Student: The target is the cation tolerance protein CutA from Thalassospira: MVMAYVTVPDMDCARKIARSALGARLAACANILPSMTSVYEWNGEVEEASETVLLLKTEKQIFSKLQAHVLDIHPYDTPCVLEVPLGRINDGYAAWLHQQVS

The starting nanobody, numbered sequentially rather than by an antibody scheme, is: QVQLVETGGGLVQPGGSLRLSCTASGYSMSYYIMNWVRQAPGKGLEWLSGIGRMGGIPYYVDSVKGRFTISRDNAKNTLYLQMNSLQPDDTAVYFCARISQGGPDHLTIYWGQGTQVTVSS

This is the structural model for those sequences.
Amino acid sequence: MVMAYVTVPDMDCARKIARSALGARLAACANILPSMTSVYEWNGEVEEASETVLLLKTEKQIFSKLQAHVLDIHPYDTPCVLEVPLGRINDGYAAWLHQQVS
Amino acid sequence: QVQLVETGGGLVQPGGSLRLSCTASGYSMSYYIMNWVRQAPGKGLEWLSGIGRMGGIPYYVDSVKGRFTISRDNAKNTLYLQMNSLQPDDTAVYFCARISQGGPDHLTIYWGQGTQVTVSS
């Protein structure tokens, strides 16, 4: 099992991507963290911006298709779509997740 | 130099159809989400539709759902808008737009010159 870590500009974008990925059966569920502060360098200056975090749970063999799907519709020029591998998972949740992406 | 050129506008009767084209030069369209936007006389900009880099599930505003279809041909560097069942309220200048967002606060929009669509009896 893996989780995709995706940063997006706002809640509307997170919802669009989440609904699209679930509708394509590429992710079992999405968690949206509505506000976080990004700190980054832009043209030699350190900047701060408000963003939204989208977490998508899926199976490891599906991740490449999920990543391609998100990259297709993501608004950023250089989107962040990272794989976070997961260790142990309670059996009931793992079985449920598998059924969502089968 | 990034350029977008819209074509295919014109005068059409209510109920008619038009197909707009937007040809990009100076960059590969395949790296960017593309959009159609219109501006009716005396009105603000209305963002109609967008499509993913590889043709991902397009979105539409409610006023054009079922009547308009966005598509792209990346090999030809061209974006399309098929407009069916046109009504007088669709009269506007139609623009294609490329949104470039290098970072959370660094958004640039590239516009074409627009093409006039007039729906009149």
């Amino acid at each position: 099992m893996v989780m995709a870590y995706v940063t997006v500009p706002d809640m509307d974008c997170a919802r669009k991507i989440a609904r699209s990925a679930l509708g394509a059966r590429l992710a079992a569920c999405a968690n949206i963290l509505p506000s976080m502060t990004s700190v980054y360098e832009w043209n030699g200056e350190v900047e701060e911006a408000s963003e939204t975090v989208l977490l998508l749970k899926t199976e490891k063999q599906i991740f490449s298709k999920l990543q391609a799907h998100v990259l297709d519709i993501h608004p950023y020029d250089t989107p962040c779509v990272l794989e976070v591998p997961l260790g142990r998972i309670n059996d009931g949740y793992a079985a449920w997740l598998h059924q969502q992406v089968s | 130099q990034v350029q977008l050129v819209e074509t295919g506008g014109g005068l059409v009767q209510p109920g008619g159809s038009l197909r707009l084209s937007c040809t990009a030069s100076g960059y590969s369209m395949s790296y960017y989400i593309m959009n159609w936007v219109r501006q009716a006389p005396g009105k603000g900009l209305e963002w109609l539709s967008g499509i993913g880099r590889m043709g991902g599930i397009p979105y539409y505003v409610d006023s054009v759902k079922g009547r308009f279809t966005i598509s792209r041909d990346n090999a030809k560097n061209t974006l399309y808008l098929q407009m069916n069942s046109l009504q007088p309220d669709d009269t506007a200048v139609y623009f294609c737009a490329r949104i470039s967002q290098g970072g959370p606060d660094h958004l640039t929009i590239y516009w074409g010159q627009g093409t006039q669509v007039t729906v009149s009896s």

How does it sit?

Tutor: The structures and binding changes here are all computed, not measured. In CDR1, Ile33 rests against target Ile73 and His74. CDR2 hydrogen-bonds around target Asp72, near a helix end. CDR3 reaches from the target's Tyr76 and Asp77 loop to strands carrying Tyr40, Trp42 and Glu47.

Student: Would ordering Ile33 to Tyr with Gly56 to Arg give me a better predicted binder?

Tutor: No, a far worse one is predicted. Ile33 touches target Ile73, and Gly56's backbone bonds to target Asp72. Larger residues may crowd that area, but the candidate has no reliable pose to confirm it.

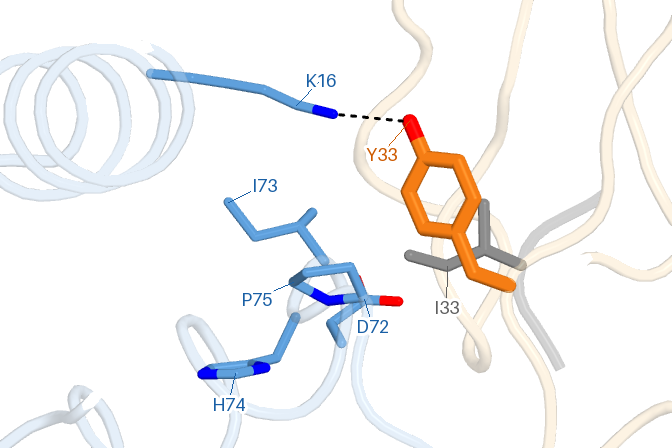
Ile33 to Tyr near target Ile73 and His74, with the old side chain gray, the new orange and target residues blue. Each close-up shows one of several predicted models, with close polar atoms joined by dashes; only those that persist from model to model count as bonds in the text.

Student: Would you keep or drop Ile33 to Tyr with His106 to Val?

Tutor: Drop it; predicted binding suffers badly. His106 hydrogen-bonds to target Trp42 and Glu47, which valine's side chain cannot do. The new contacts are uncertain.

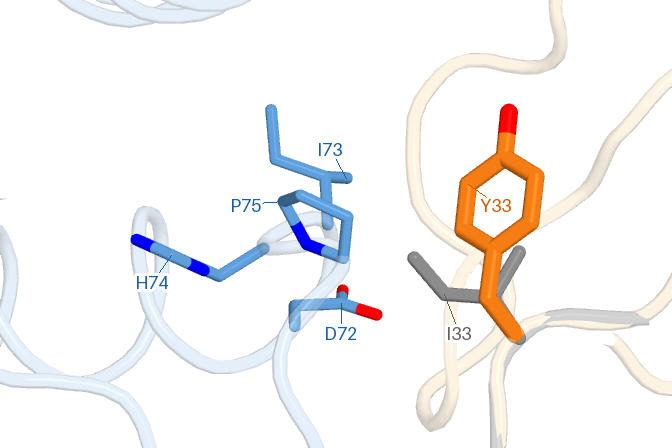
Ile33 to Tyr, overlaid on the earlier pose, near target Ile73 and His74.

Student: Does Ile33 to Trp with Ser100 to Met leave predicted binding unchanged?

Tutor: No, it is predicted to fall sharply. No dependable pose emerges, but methionine lacks the hydroxyl Ser100 offers target Asp77, and tryptophan may be too bulky.

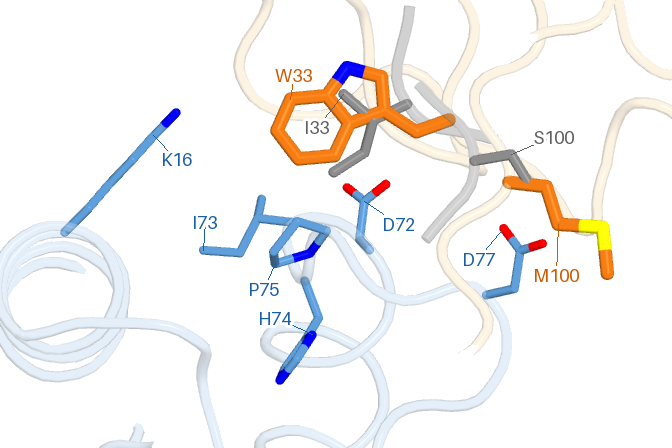
Ile33 to Trp and Ser100 to Met near target Ile73 and Asp77.

Student: How would you describe the impact of Gly56 to Ile with Gln101 to Asn?

Tutor: Negative for predicted binding. Gln101 lies against target Tyr76, and the shorter asparagine might reach it poorly, though the candidate cannot be placed reliably.

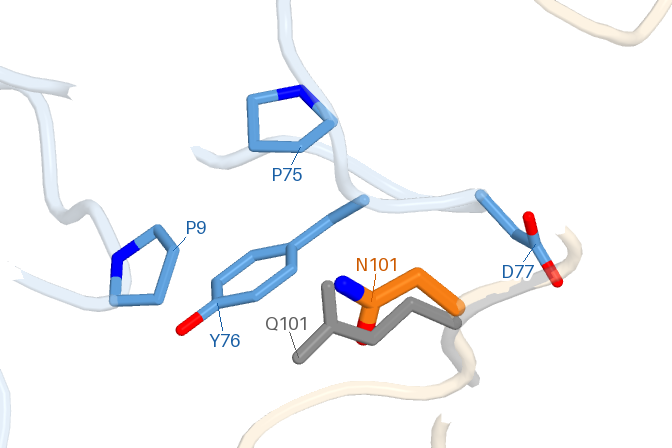
Gln101 to Asn near target Tyr76 and Asp77.

Student: Does Gln101 to Lys with His106 to Trp lose predicted affinity?

Tutor: Yes, the computed loss is large. Tryptophan may not fit where histidine meets target Trp42 and Glu47; without a trustworthy pose, that remains an inference.

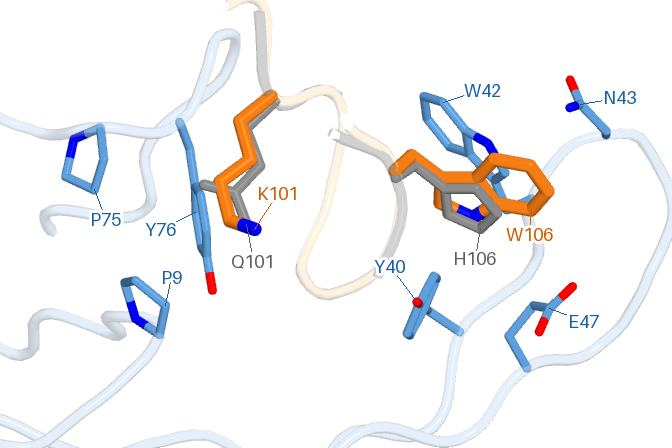
Gln101 to Lys and His106 to Trp near target Tyr76 and Trp42.

Student: Would Gln101 to Val with Pro104 to Tyr give me a better predicted binder?

Tutor: No, a worse one is expected. Pro104 nestles against target Tyr40, Ala49 and Glu51, and its ring may brace CDR3. Where the replacements sit is unclear.

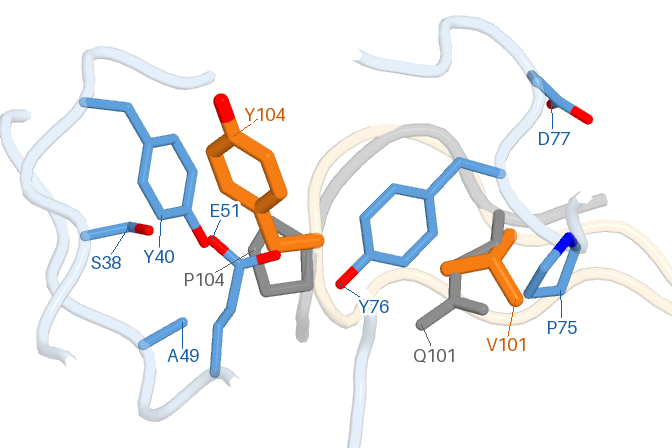
Pro104 to Tyr and Gln101 to Val near target Tyr40 and Tyr76.

Student: Keep or drop Ile33 to Thr with Met54 to Arg?

Tutor: Drop it; modelled binding suffers. Met54 bonds to target Asp72 through its backbone, which arginine could preserve, while polar threonine may suit target Ile73 less well. The pose is too doubtful to tell.

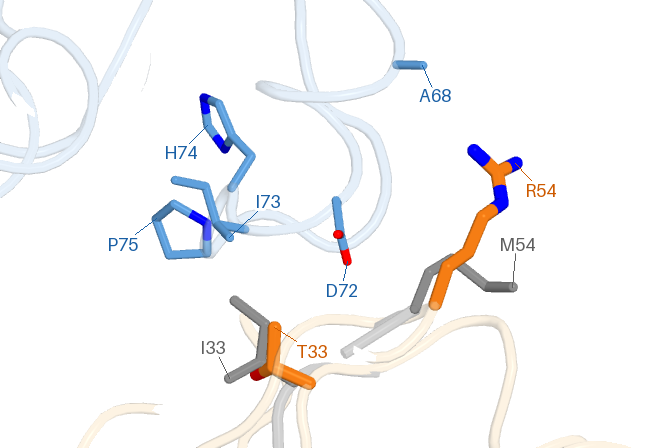
Ile33 to Thr and Met54 to Arg near target Asp72 and Ile73.

Student: Does Arg53 to Asn with Asp105 to Phe leave things unchanged?

Tutor: No, predicted binding drops steeply. Asp105 only grazes the target, but Arg53 bonds to the backbone of target Leu71, His74 and Tyr76. Asparagine probably lacks that reach, although its placement is unresolved.

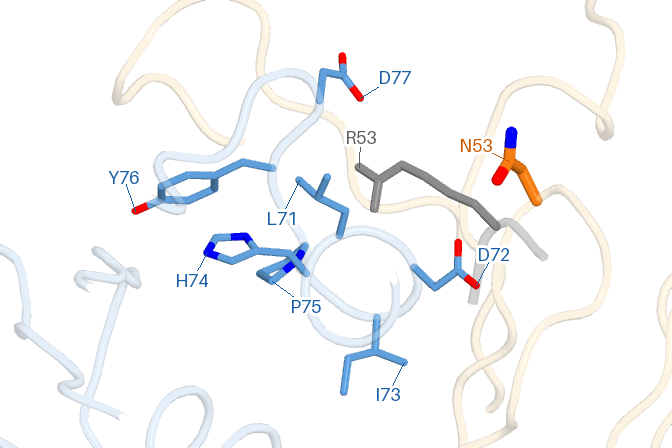
Arg53 to Asn near target Leu71, His74 and Tyr76.

Student: What is the impact of Tyr32 to Ser with Gly102 to Ala?

Tutor: Negligible, by prediction. Tyr32 merely brushes target Asp77, and serine makes no lasting contact. Position 102 trades a backbone bond to target Asp77 for packing against target Trp42, perhaps an even exchange. The starting design remains the running best.

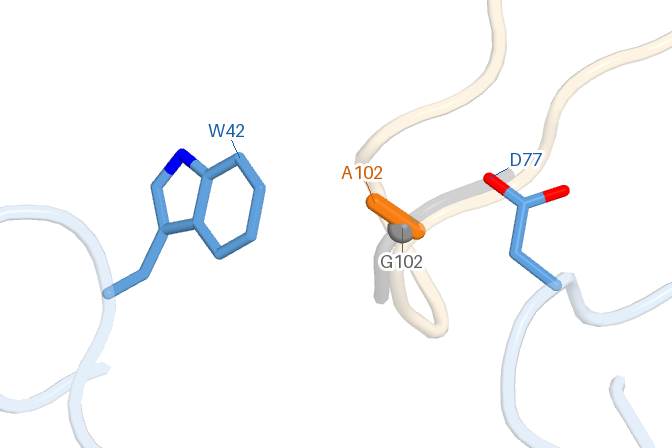
Gly102 to Ala near target Trp42 and Asp77.

Student: Does Ile33 to Leu with Pro104 to Leu lose predicted affinity?

Tutor: Yes, a heavy loss is predicted. Both positions stay hydrophobic, so shape may matter against target Ile73 and Tyr40, but no credible pose shows how.

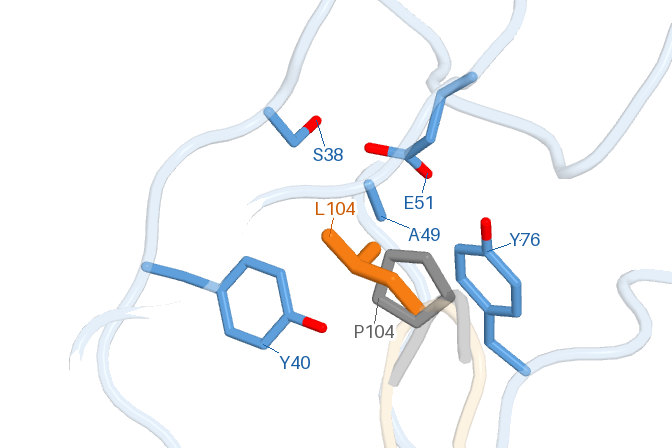
Pro104 to Leu near target Tyr40, Ala49 and Glu51.

Student: Would ordering Asp105 to Met with His106 to Met improve on the running best?

Tutor: No, expect a far worse binder. The new arrangement is uncertain, but methionine lacks both histidine's ring against target Trp42 and its hydrogen-bond donor for target Glu47.

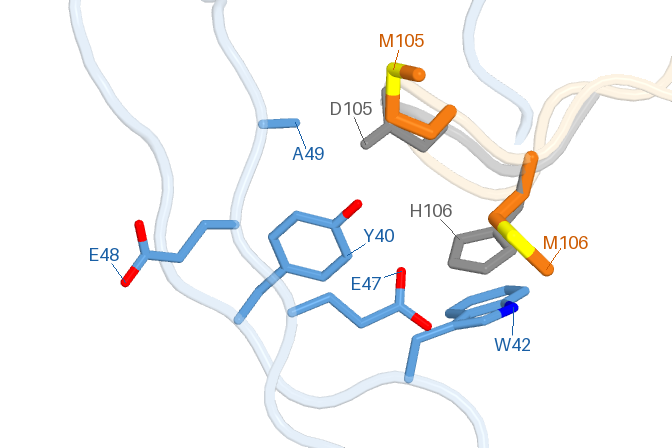
His106 to Met and Asp105 to Met near target Trp42, Glu47 and Ala49.

Student: Would you keep Arg53 to Val with Gly55 to His?

Tutor: Drop it; computed binding suffers greatly. Gly55 hardly meets target Asp72, while valine cannot replace arginine's side-chain bonds to the target backbone. That is a plausible cause, with no firm pose behind it.

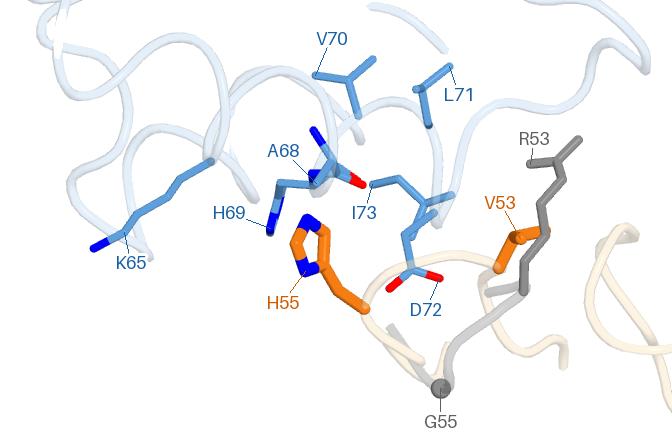
Arg53 to Val and Gly55 to His, overlaid on the earlier pose, near target Leu71 and Asp72.

Student: Does Gln101 to Phe with His106 to Leu leave predicted binding unchanged?

Tutor: No, it is predicted to plunge. Phenylalanine could plausibly lie against target Tyr76, but leucine forfeits histidine's polar bonds. Neither can be positioned with confidence.

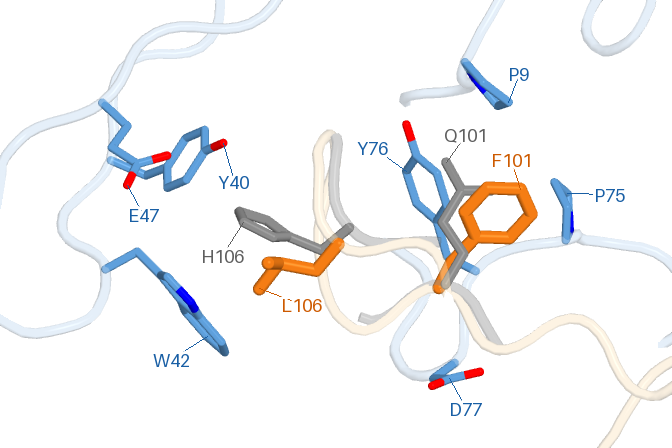
Gln101 to Phe and His106 to Leu near target Tyr76, Trp42 and Glu47.

Student: How would you describe the impact of Ile33 to Ala with Gln101 to Val?

Tutor: Strongly negative, in the prediction. Both side chains shorten, possibly leaving target Ile73 and Tyr76 less covered, though the resulting contacts are unknown.

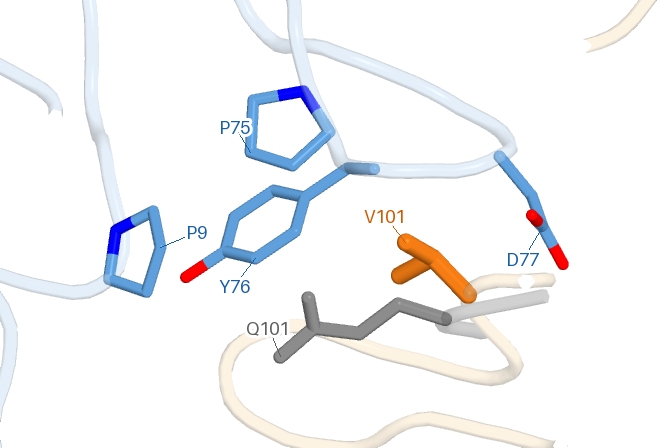
Gln101 to Val, overlaid on the earlier pose, near target Tyr76.

Student: Does Ser100 to Lys with Pro104 to Ser cost predicted affinity?

Tutor: Yes, the modelled cost is large. Lysine might complement target Asp77 in charge yet not fit, and losing proline may loosen the loop. No settled pose separates these ideas.

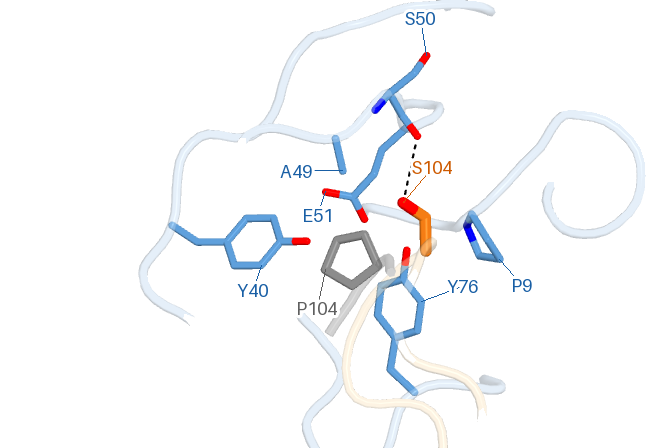
Pro104 to Ser near target Tyr40 and Glu51.

Student: Would Tyr32 to Val with His106 to Gly give me a better predicted binder?

Tutor: No, a much worse one is expected. The pose is unreliable, but since position 32 tolerates serine in an earlier pair, losing histidine's contacts with target Trp42 and Glu47 seems the likelier cause.

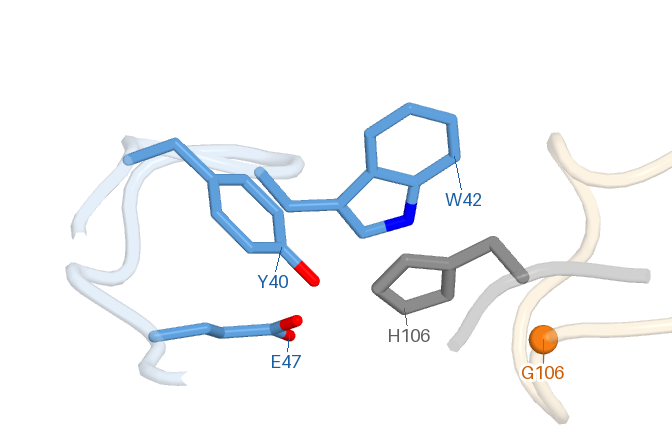
His106 to Gly, overlaid on the earlier pose, near target Trp42 and Glu47.

Student: Keep or drop Ile57 to Thr with Gln101 to Tyr?

Tutor: Keep it; predicted binding improves, making this the running best. In CDR2, Ile57 only skims the target, whereas threonine hydrogen-bonds to target Ser20 and His69 and packs against Ile73. Tyr101 retains the backbone bonds to target Asp77 and extends its packing from target Tyr76 to Pro9 and Pro75, natural partners for an aromatic ring. Binder Ile33 also picks up target Pro75, and binder Tyr59 meets target Lys16. Either substitution could be responsible.

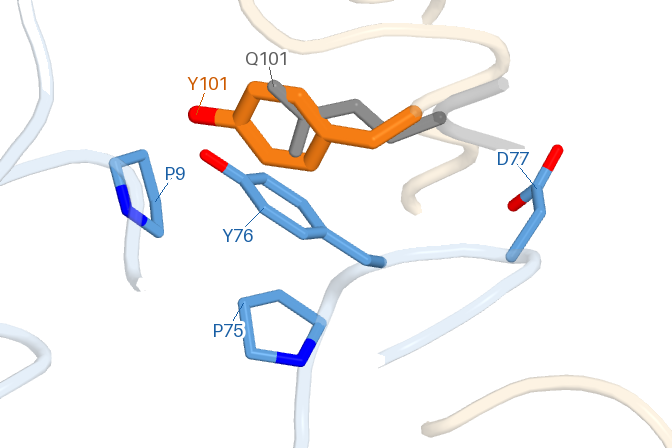
Gln101 to Tyr near target Pro9, Pro75 and Tyr76.

Student: Does adding Met54 to Leu and Asp105 to Arg leave things unchanged?

Tutor: No, computed binding goes up, and both carry forward. Leu54 preserves the backbone bond to target Asp72. Arg105 rests on target Ala49, as aspartate does in the preceding design, and adds a bond to target Glu48's backbone. Positive charge may suit this acidic strand, though the pair is not separated. Binder Tyr101 gains a backbone bond to target Pro75, while it and Ser100 each give up a bond to target Asp77.

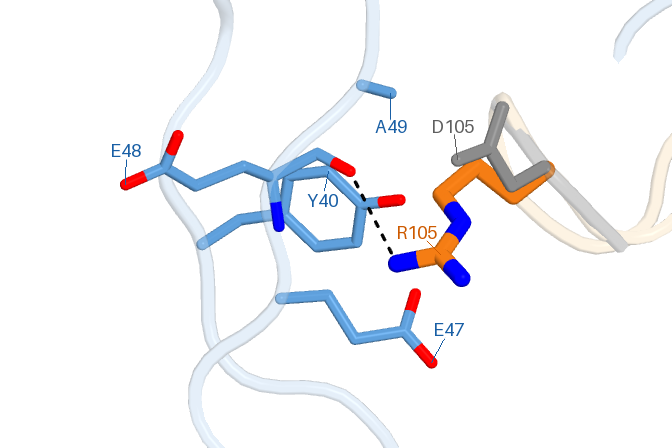
Asp105 to Arg near target Glu47, Glu48 and Ala49.

Student: What is the impact of adding Arg53 to Lys and Gly56 to Leu?

Tutor: Positive for predicted binding, so both join the running best. Lysine keeps the bonds to the backbone of target Leu71 and His74 and packs against Asp72, but loses arginine's side-chain bonds to target Asp72 and Tyr76. Leu56, like glycine just before it, scarcely contacts target Asp72. Binder Ser100 regains its bond to target Asp77, while Ile33 leaves target Pro75. These contacts do not clearly explain the gain.

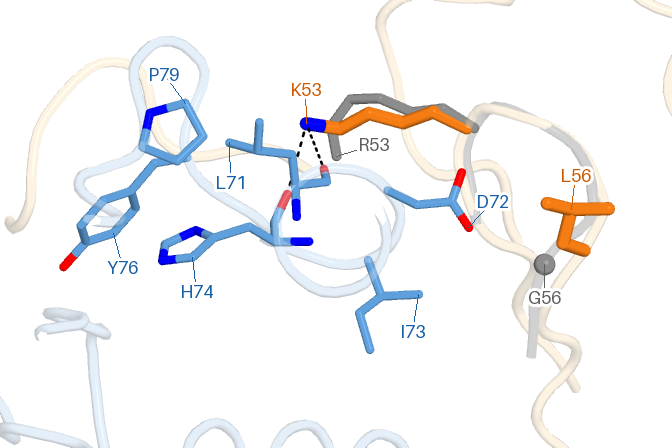
Arg53 to Lys and Gly56 to Leu near target Leu71, Asp72 and His74.

Student: Which design is best overall?

Tutor: The one combining Lys53, Leu54, Leu56, Thr57, Tyr101 and Arg105. It is predicted to bind far better than the start, with moderate confidence in its interface. Its sequence is: QVQLVETGGGLVQPGGSLRLSCTASGYSMSYYIMNWVRQAPGKGLEWLSGIGKLGLTPYYVDSVKGRFTISRDNAKNTLYLQMNSLQPDDTAVYFCARISYGGPRHLTIYWGQGTQVTVSS

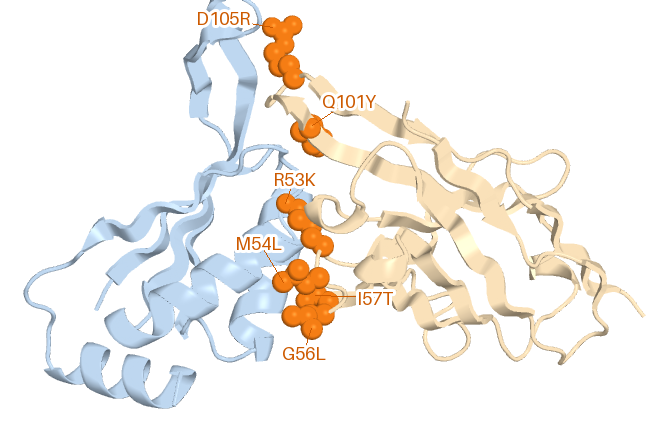
The whole final complex, with the target pale blue, the binder pale orange and side chains that differ from the start as orange spheres.

Student: What does this target want from a binder?

Tutor: The predictions favor a long, positive side chain at binder position 53, reaching the target backbone at Leu71 and His74. Nearby, Leu54 covers target Asp72, while Ile33, Thr57 and Tyr59 gather around target Ile73; Thr57's hydrogen bonds are absent from the final model.

In CDR3, they favor small, polar Ser100 beside target Asp77, aromatic Tyr101 against target Pro9, Pro75 and Tyr76, and compact Pro104 on target Tyr40. Positive Arg105 follows the acidic strand, and His106 offers a hydrogen-bonding ring to target Trp42 and Glu47.

They argue against replacing Ile33, Pro104 or His106, enlarging Ser100, or putting a short, neutral residue at 53. Every such candidate fares worse, though each carries a second substitution that may share the blame.